# An antibody Fv against a TrmB N-terminal domain

An arginine projects from a short loop just beyond a helix, offering a binder both a positive charge and a long aliphatic stem. It belongs to the target, a transcription regulator TrmB N-terminal domain-containing protein from a Thermoprotei archaeon. All the structures and binding effects described here are predicted by computation, and none has been measured.

Target sequence: MGEKSMTIPTDENKNKRDIDKLQLIKCIYNLNDLDIKVYKALTELRGATVKELAEKLNYSRSSIQKSLYKLISHKLVERKKILGKRNYKYLYYPLPFTISPEIKKAAKEILGIEL

Starting Fv: VH: QVQLQQSGPGLVKPSGTLSLTCAVSGASLTIFDIYSWVRQSPGRGLEWIGGIDYDGNPDYSPSLKSRVTMSVDQPKNQFSLHLTSVTAADTAVYYCARTEPNSDYWGQGTLVTVSS VL: DIQLTQSPSSLSVSVGDRVTITCRASQAISYALAWYQQKPGKAPKLLLYAADLLASGVPSRFSGSGSGTDFTLTISSLQPEDFATYYCQHYYTLSFFGGGTKVEIK

Here is the predicted structure of the unmutated complex.
Amino acid sequence: MGEKSMTIPTDENKNKRDIDKLQLIKCIYNLNDLDIKVYKALTELRGATVKELAEKLNYSRSSIQKSLYKLISHKLVERKKILGKRNYKYLYYPLPFTISPEIKKAAKEILGIEL
Amino acid sequence: QVQLQQSGPGLVKPSGTLSLTCAVSGASLTIFDIYSWVRQSPGRGLEWIGGIDYDGNPDYSPSLKSRVTMSVDQPKNQFSLHLTSVTAADTAVYYCARTEPNSDYWGQGTLVTVSS
Amino acid sequence: DIQLTQSPSSLSVSVGDRVTITCRASQAISYALAWYQQKPGKAPKLLLYAADLLASGVPSRFSGSGSGTDFTLTISSLQPEDFATYYCQHYYTLSFFGGGTKVEIK
Repeated sequence: MGEKSMTIPTDENKNKRDIDKLQLIKCIYNLNDLDIKVYKALTELRGATVKELAEKLNYSRSSIQKSLYKLISHKLVERKKILGKRNYKYLYYPLPFTISPEIKKAAKEILGIEL
Repeated sequence: QVQLQQSGPGLVKPSGTLSLTCAVSGASLTIFDIYSWVRQSPGRGLEWIGGIDYDGNPDYSPSLKSRVTMSVDQPKNQFSLHLTSVTAADTAVYYCARTEPNSDYWGQGTLVTVSS
Repeated sequence: DIQLTQSPSSLSVSVGDRVTITCRASQAISYALAWYQQKPGKAPKLLLYAADLLASGVPSRFSGSGSGTDFTLTISSLQPEDFATYYCQHYYTLSFFGGGTKVEIK
């Protein structure tokens, strides 16, 4: 008579771990879902104006601008003036994202999450 | 340092499915990077096939979207391309790529030939 | 679809020359343009993005300009390692590549 097998991890367990990693990053940087969408869009577009982001993401310009302010405060986005002085706009572009070694270590040791 | 290693068959029969996998080493997949596939046929330039984010949300080239599927395997640090109903016109060198804000990383390229 | 037209299709040049390559979009694409270098048998390499921002590790002899529909890649003083094919790519609506410009030794 054979022994009963142990429990085998499921795809649901893997998906939960990935969700926990995303939620941890969002909590650490105080980012909401829109902030993530804005940063991803800037990476795809390699830079964009508020108007372009609002159109691509189907959000109001004011919501996009609030998100850009937050991302700039975290050094995840920067901007430059485009066109002339009298009629200029800002081009927002993403900066490389890095997680500090201290945060990576803490996430792995405390939460078992590999960032 | 970040490296992308491609794998998959180099020969596919007409009407079959082209399947390629790209393994990332030297860094984990991140929610902030875009993972894409690009092909280059003989005598032609580069053609973007599509891109997919960490969460598995893809964008596909309009000319290919009815036949293409991409996926991300976060635990394996891999992403994949499937192109169905292939013809000789799909013969090309296929590249995977990881797009970061101010840099990119590319696989070595895989020549896929569609032939009987 | 927004088409990209590169010109010229090829150049015959010498080391030390100033090289200028153009890319024209069929519709305005703001600053959403990247430039790539590709050598035979190798994957493309990002040179510039957002029309004029230098990618990590790219030499300063490469520069970009333009917005809207007309874009230029300039190599201020061509080096032996710069003989390659150059592609523009836009990311304004999805992504499309230009046809390429081959820079050859004279």

Numbering runs sequentially along each chain. Antibody residues are marked heavy-chain or light-chain, and unmarked residues are the target's. The arginine is Arg46. Around it lie a helix carrying Tyr39, Lys40 and Glu44, strands carrying Lys80, Ile82 and Tyr93, and a loop running through Leu95, Pro96 and Phe97. Each design is made from the best so far, the incumbent, and compared with it.

## Design 1

Changing heavy-chain proline 101 to leucine, in CDR-H3, makes the design rank lower. The proline lies against Pro94, Leu95 and Pro96, whereas the leucine variant cannot be placed with confidence. A branched side chain may fit this spot poorly, but there are no reliable new contacts to confirm it. The starting design remains the incumbent.

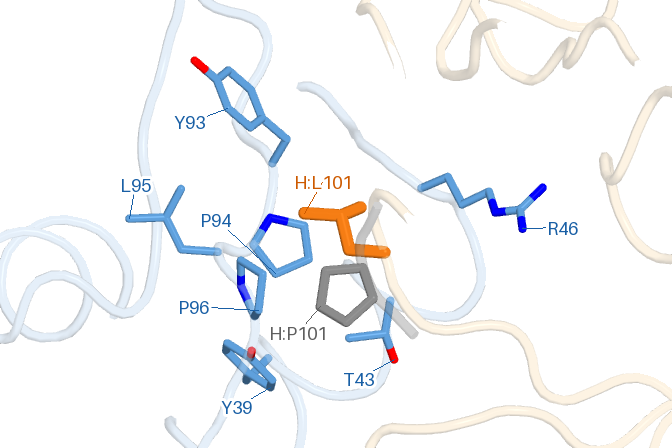
Heavy-chain proline 101 to leucine near Pro94, Leu95 and Pro96, with the old side chain gray, the new one orange and target residues blue. The close-ups each come from a single predicted structure, whose polar contacts are dashed; the text counts only contacts that most of the models share.

## Design 2

Three heavy-chain substitutions, aspartate 59 to asparagine, threonine 99 to arginine and proline 101 to glutamine, improve the modelled interface greatly. In CDR-H2, heavy-chain Asp59 sits close to the like charge of Glu44; the neutral asparagine only grazes it, presumably relieving repulsion.

In CDR-H3, heavy-chain Arg99 replaces a marginal contact with a hydrogen bond to the Glu44 backbone and rests against Arg46, despite their shared charge. Heavy-chain Gln101 keeps the proline's partners and adds Tyr39. Heavy-chain Asp104 also gains a salt bridge to Arg46. The credit cannot be divided, and all three substitutions are carried forward.

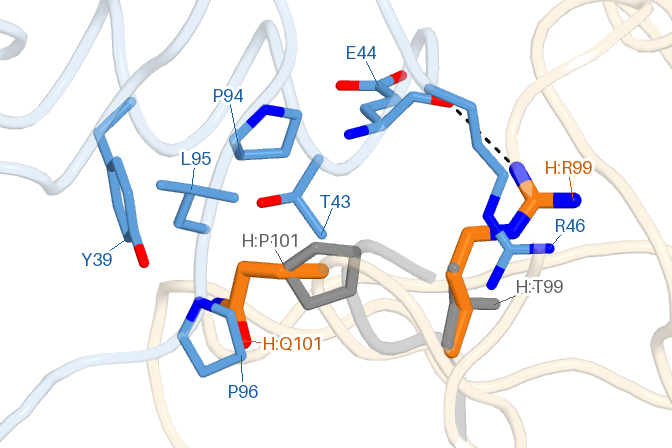
Heavy-chain proline 101 to glutamine and threonine 99 to arginine, with Tyr39, Glu44, Arg46 and Pro94 to Pro96.

## Design 3

With heavy-chain phenylalanine 32 changed to tyrosine, predicted affinity is essentially unchanged. The CDR-H1 phenylalanine sits among Ile25, Ile36, Tyr39 and Phe97. The tyrosine variant adopts a different pose, with its ring against Ile19, Leu22, Gln23, Ile36 and Lys40 and its backbone hydrogen-bonded to Lys40. The hydroxyl may be awkward in the original hydrophobic patch. The incumbent stays.

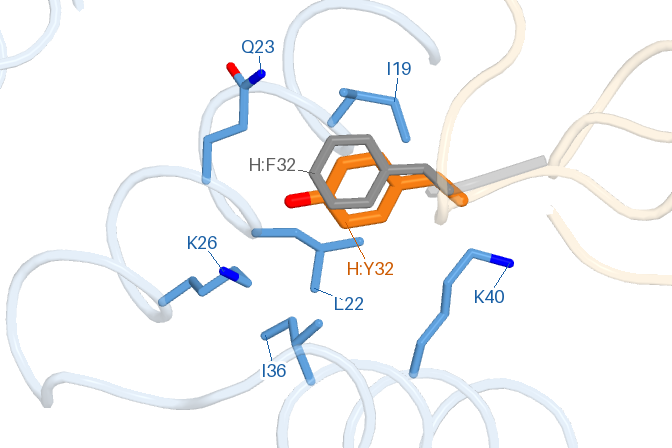
Heavy-chain phenylalanine 32 to tyrosine near Ile19, Leu22, Gln23, Ile36 and Lys40, with the old binder laid onto the new pose.

## Design 4

Heavy-chain phenylalanine 32 to glycine, together with heavy-chain asparagine 102 to lysine, is computed to be strongly unfavorable. Glycine has no side chain to fill the hydrophobic patch, and the CDR-H3 lysine loses the asparagine's contact with Pro96. The pose shifts, and packing on Tyr39, Lys40 and Glu44 goes too. Losing the ring is a plausible cause, although the lysine may contribute. Neither is kept.

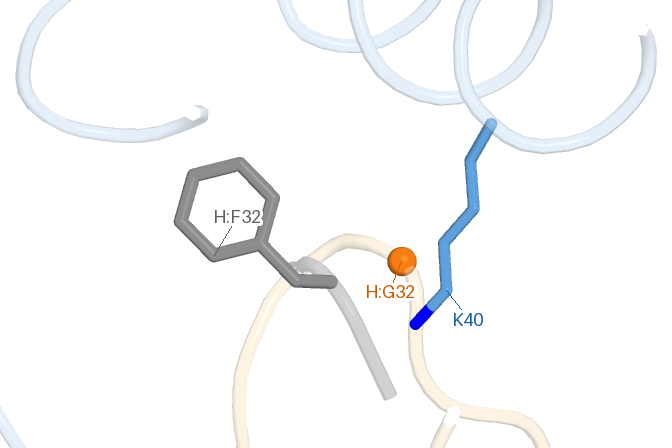
Heavy-chain phenylalanine 32 to glycine beside Lys40, with the old binder laid onto the new pose.

## Design 5

When light-chain tyrosine 31 becomes aspartate, predicted affinity falls sharply. This CDR-L1 ring covers Ile82 on a target strand, and the variant has no dependable pose. A short, charged side chain is probably a poor cover for that hydrocarbon surface. The tyrosine stays.

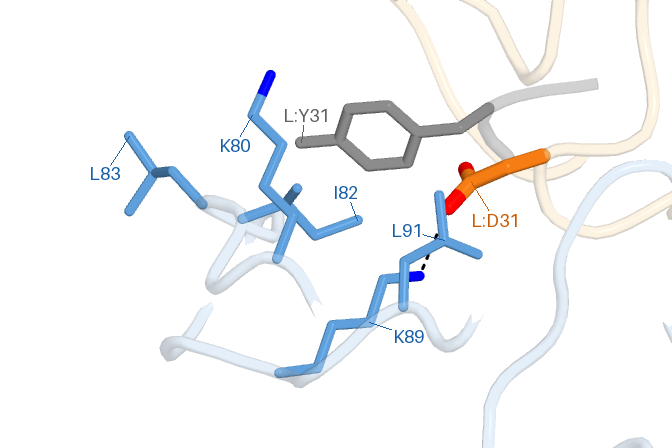
Light-chain tyrosine 31 to aspartate, with Lys80, Ile82, Lys89 and Leu91.

## Design 6

Heavy-chain arginine 99 to threonine and heavy-chain glutamine 101 to alanine give a design that is superior by the score. The restored threonine gives up the bond to the Glu44 backbone and lies against Thr43, taking a positive charge away from Arg46. The alanine releases Tyr39 and Pro96 but retains Pro94 and Leu95, and its backbone hydrogen-bonds to Arg46.

Smaller side chains may let the Fv seat better: light-chain Ala32 now meets Gly47, and light-chain Tyr49 meets Tyr93, although heavy-chain Asp104 loses its salt bridge. The pair is carried forward, leaving heavy-chain Asn59 and Ala101 as the incumbent's differences from the start.

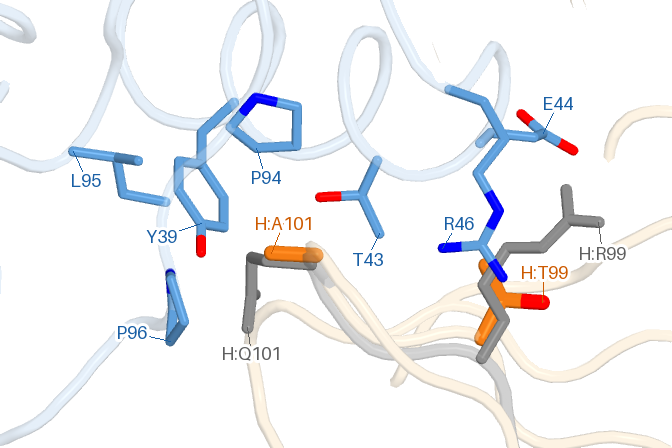
Heavy-chain glutamine 101 to alanine and arginine 99 to threonine, with Thr43, Glu44, Arg46, Pro94 and Leu95.

## Design 7

The combination of heavy-chain asparagine 59 to aspartate, heavy-chain serine 103 to threonine and light-chain leucine 53 to arginine ranks lower. Heavy-chain Asn59 hydrogen-bonds to Glu44 in the incumbent; aspartate restores the opposition of two acids, while pairing with Lys56. The CDR-H3 threonine loses the serine's backbone bond to Arg46.

In CDR-L2, the arginine keeps the leucine's packing on Tyr93, hydrogen-bonds to it and forms a salt bridge with Glu78, but neighboring contacts with Gly47 and Lys80 disappear. The new ion pairs apparently do not cover the losses, and the incumbent stands.

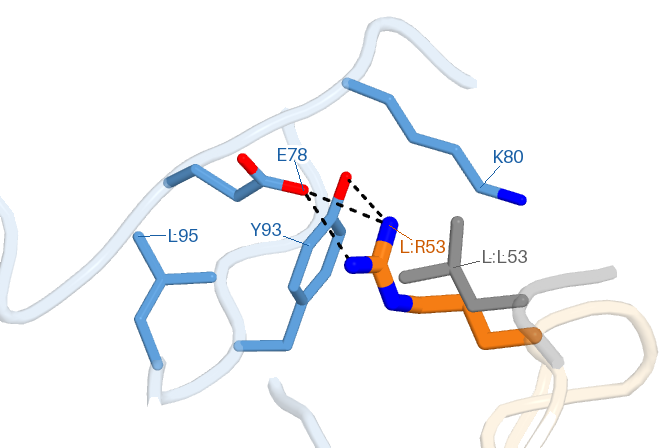
Light-chain leucine 53 to arginine, with Glu78, Lys80, Tyr93 and Leu95.

## Design 8

Alone, heavy-chain serine 103 to threonine leaves the ranking about level. The backbone bond to Arg46 fades to a glancing contact, while heavy-chain Asp104 gains a salt bridge to that arginine, perhaps an even exchange. This suggests that the other substitutions account for the decline in design 7. The serine is retained.

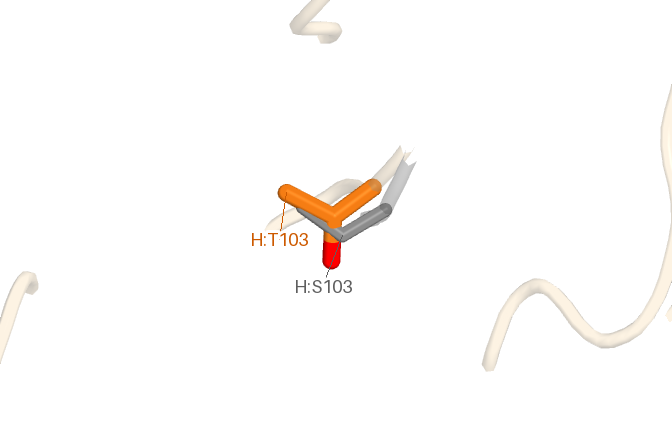
Heavy-chain serine 103 to threonine, with no target residue close enough to be drawn.

## Design 9

With heavy-chain asparagine 59 to phenylalanine, heavy-chain aspartate 104 to arginine and light-chain alanine 50 to threonine, the modelled interface deteriorates severely. No reliable pose emerges, so only the old contacts offer clues. Phenylalanine cannot reproduce the hydrogen bond to Glu44, and the new arginine puts a like charge near Arg46. Light-chain Ala50, in CDR-L2, bonds through its backbone to Arg46 and Lys80, a close approach that a branched threonine might obstruct. Any of these could be responsible, and none is kept.

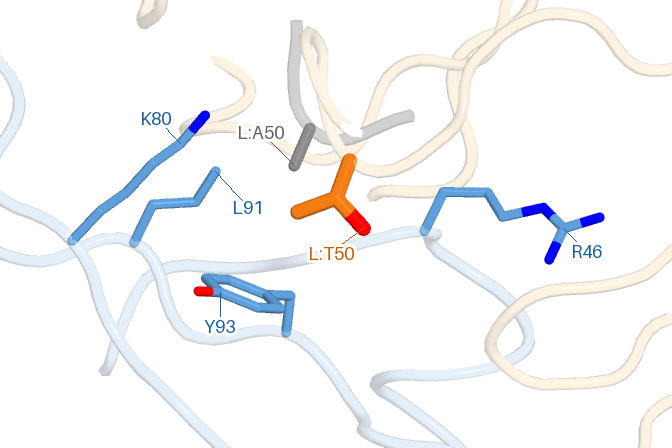
Light-chain alanine 50 to threonine near Arg46, Lys80 and Tyr93, with the variant laid onto the earlier design's pose.

## Design 10

Three light-chain substitutions, serine 30 to lysine, tyrosine 49 to phenylalanine and leucine 53 to glycine, prove far inferior by the score. The CDR-L1 lysine turns a hydrogen bond with Glu52 into a salt bridge. The framework phenylalanine still lies against Arg46, but both it and the glycine lose Tyr93. Backbone bonds from CDR-H3 to Arg46 also vanish. Uncovering Tyr93 may outweigh the added charge pair, and the incumbent holds.

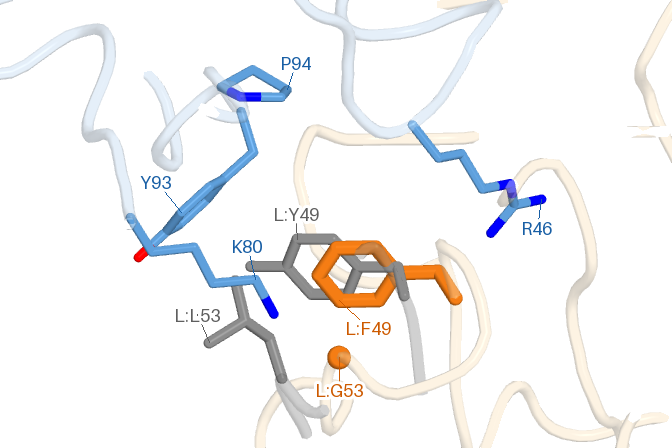
Light-chain tyrosine 49 to phenylalanine and leucine 53 to glycine, with Arg46, Lys80 and Tyr93.

## Design 11

Predicted affinity falls steeply on combining heavy-chain isoleucine 34 to asparagine, heavy-chain aspartate 104 to glycine and light-chain tyrosine 31 to phenylalanine. The CDR-H1 asparagine keeps the contact with Glu44 and adds hydrogen bonding to Thr43. The glycine loses only a faint contact with Arg46, and the phenylalanine covers Ile82 and Leu91.

These local changes look harmless. The cost may lie nearby, where heavy-chain Phe32 leaves Ile25, heavy-chain Asp55 loses its salt bridge to Lys40, and heavy-chain Asp53 approaches the like charge of Glu44. The design is set aside.

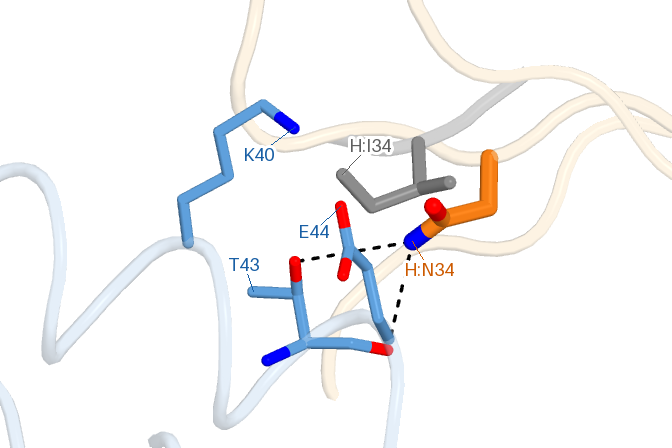
Heavy-chain isoleucine 34 to asparagine, with Lys40, Thr43 and Glu44.

## Design 12

Heavy-chain aspartate 104 to glutamate and light-chain tyrosine 92 to lysine are computed to be roughly neutral together. The longer acid reaches Arg46 for a salt bridge. The CDR-L3 lysine pairs with Glu52, giving up the tyrosine's packing and hydrogen bond with Glu55. Heavy-chain Glu100 and Ser103 lose their backbone bonds to Arg46, which may offset the gains. The incumbent is unchanged.

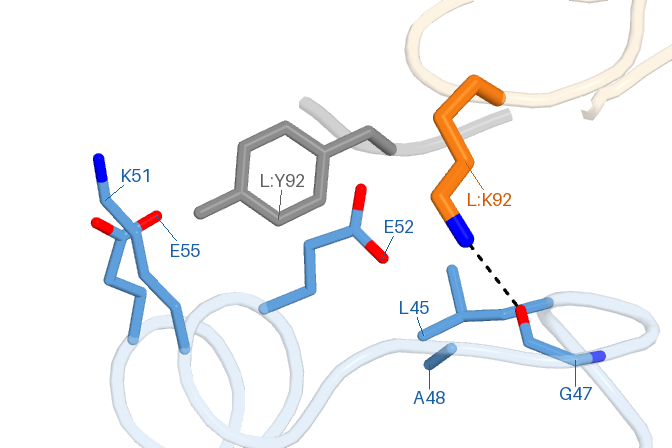
Light-chain tyrosine 92 to lysine, with Leu45, Glu52 and Glu55.

## Design 13

The modelled interface improves when heavy-chain phenylalanine 32 becomes tryptophan. The indole keeps Ile25, Tyr39 and Phe97, and exchanges Ile36 for Ile99. A broader, largely nonpolar ring probably fills this patch more completely. Elsewhere, light-chain Tyr92 settles against Leu45 and loses its bond to Glu55, and heavy-chain Ser103 releases Arg46. This single substitution earns the credit and enters the incumbent.

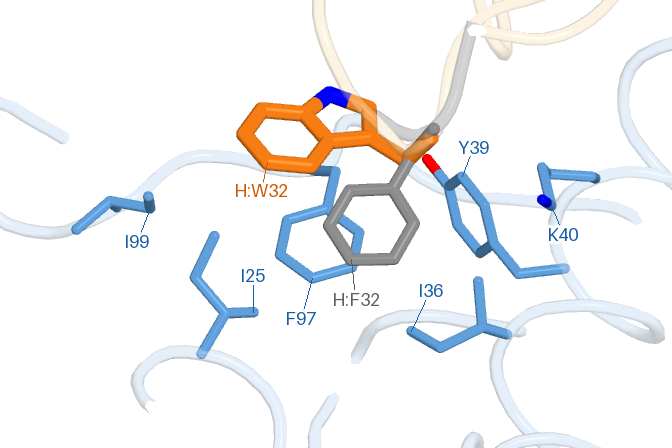
Heavy-chain phenylalanine 32 to tryptophan, with Ile25, Ile36, Tyr39, Phe97 and Ile99.

## Design 14

Pairing heavy-chain aspartate 53 to proline with light-chain leucine 53 to threonine ranks much lower. The CDR-H2 aspartate packs against Lys40 and forms a salt bridge with it; proline does neither and merely brushes Glu44. The threonine trades packing on Tyr93 for a hydrogen bond to Lys80. Heavy-chain Trp32 also slips from Ile99. Both chains plausibly lose useful support, and the incumbent remains.

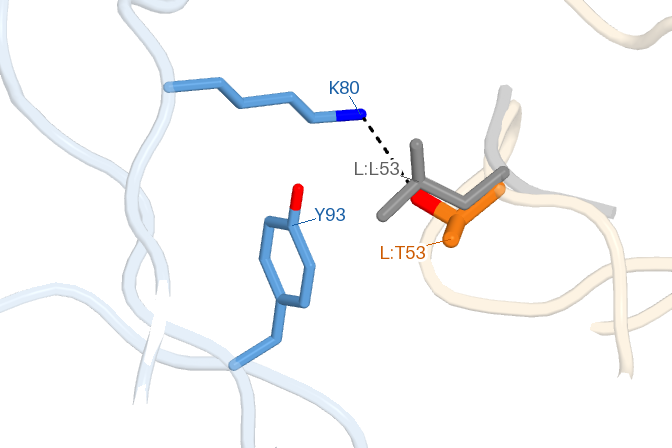
Light-chain leucine 53 to threonine, with Lys80 and Tyr93.

## Design 15

Heavy-chain tryptophan 32 to phenylalanine, heavy-chain isoleucine 34 to tryptophan and light-chain serine 30 to glycine are computed to be highly unfavorable as a set. The smaller ring loses Ile99, undoing an established gain. The new tryptophan lies over Thr43 and Glu44 and bonds to the Lys40 backbone, while heavy-chain Ile31 moves from Ile25 to Ile36, suggesting that the added bulk displaces CDR-H1. The glycine forfeits the bond to Glu52. None is carried forward.

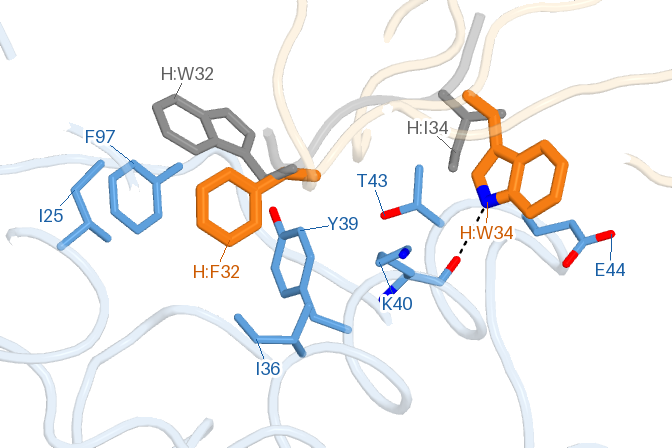
Heavy-chain tryptophan 32 to phenylalanine and isoleucine 34 to tryptophan, with Ile25, Tyr39, Lys40, Thr43, Glu44 and Phe97.

## Design 16

For light-chain alanine 50 to glutamate with light-chain tyrosine 92 to lysine, predicted affinity falls a long way. The alanine's backbone bonds to Lys80 and the tyrosine rests on Leu45, but the variant has no trustworthy pose. Because the lysine was tolerated in design 12, albeit in another background, suspicion falls on the glutamate, which may be too large for this close approach. The incumbent stays.

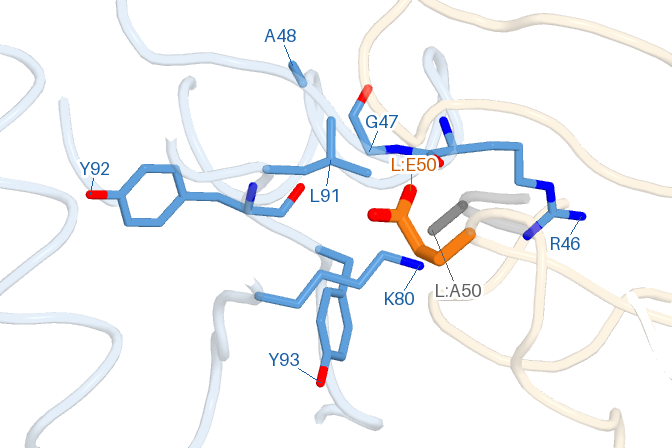
Light-chain alanine 50 to glutamate near Arg46, Lys80 and Tyr93, with the variant laid onto the earlier design's pose.

## What the target wants

Design 13 is the best overall, ranking far above the start with a confidently predicted interface. It carries heavy-chain phenylalanine 32 to tryptophan, aspartate 59 to asparagine and proline 101 to alanine.

Final Fv: VH: QVQLQQSGPGLVKPSGTLSLTCAVSGASLTIWDIYSWVRQSPGRGLEWIGGIDYDGNPNYSPSLKSRVTMSVDQPKNQFSLHLTSVTAADTAVYYCARTEANSDYWGQGTLVTVSS VL: DIQLTQSPSSLSVSVGDRVTITCRASQAISYALAWYQQKPGKAPKLLLYAADLLASGVPSRFSGSGSGTDFTLTISSLQPEDFATYYCQHYYTLSFFGGGTKVEIK

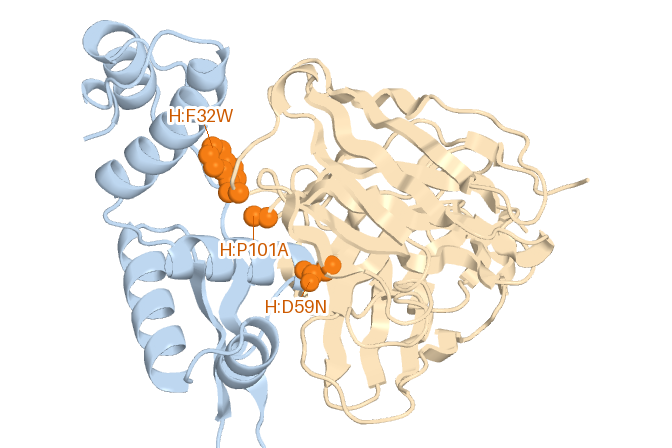
The whole final complex, target pale blue and binder pale orange, with side chains that differ from the start as orange spheres.

The predictions favor a large aromatic at heavy-chain 32, preferably tryptophan, against Ile25, Tyr39, Phe97 and Ile99, and an aromatic at light-chain 31 over Ile82. These have the clearest support from single substitutions. Combined changes point to a neutral amide at heavy-chain 59 facing Glu44, acids at heavy-chain 53 and 55 for Lys40, and isoleucine at heavy-chain 34. They also favor keeping light-chain Tyr49 and Leu53 against Tyr93.

Around Arg46, the preferred arrangement combines light-chain packing with CDR-H3 backbone hydrogen bonds, and has small side chains at heavy-chain 99 and 101 and light-chain 50. The predictions argue against leucine at heavy-chain 101, aspartate at light-chain 31 and, less directly, an acid beside Glu44 or added bulk at light-chain 50. They give little reason to trade established packing for an extra salt bridge or hydrogen bond.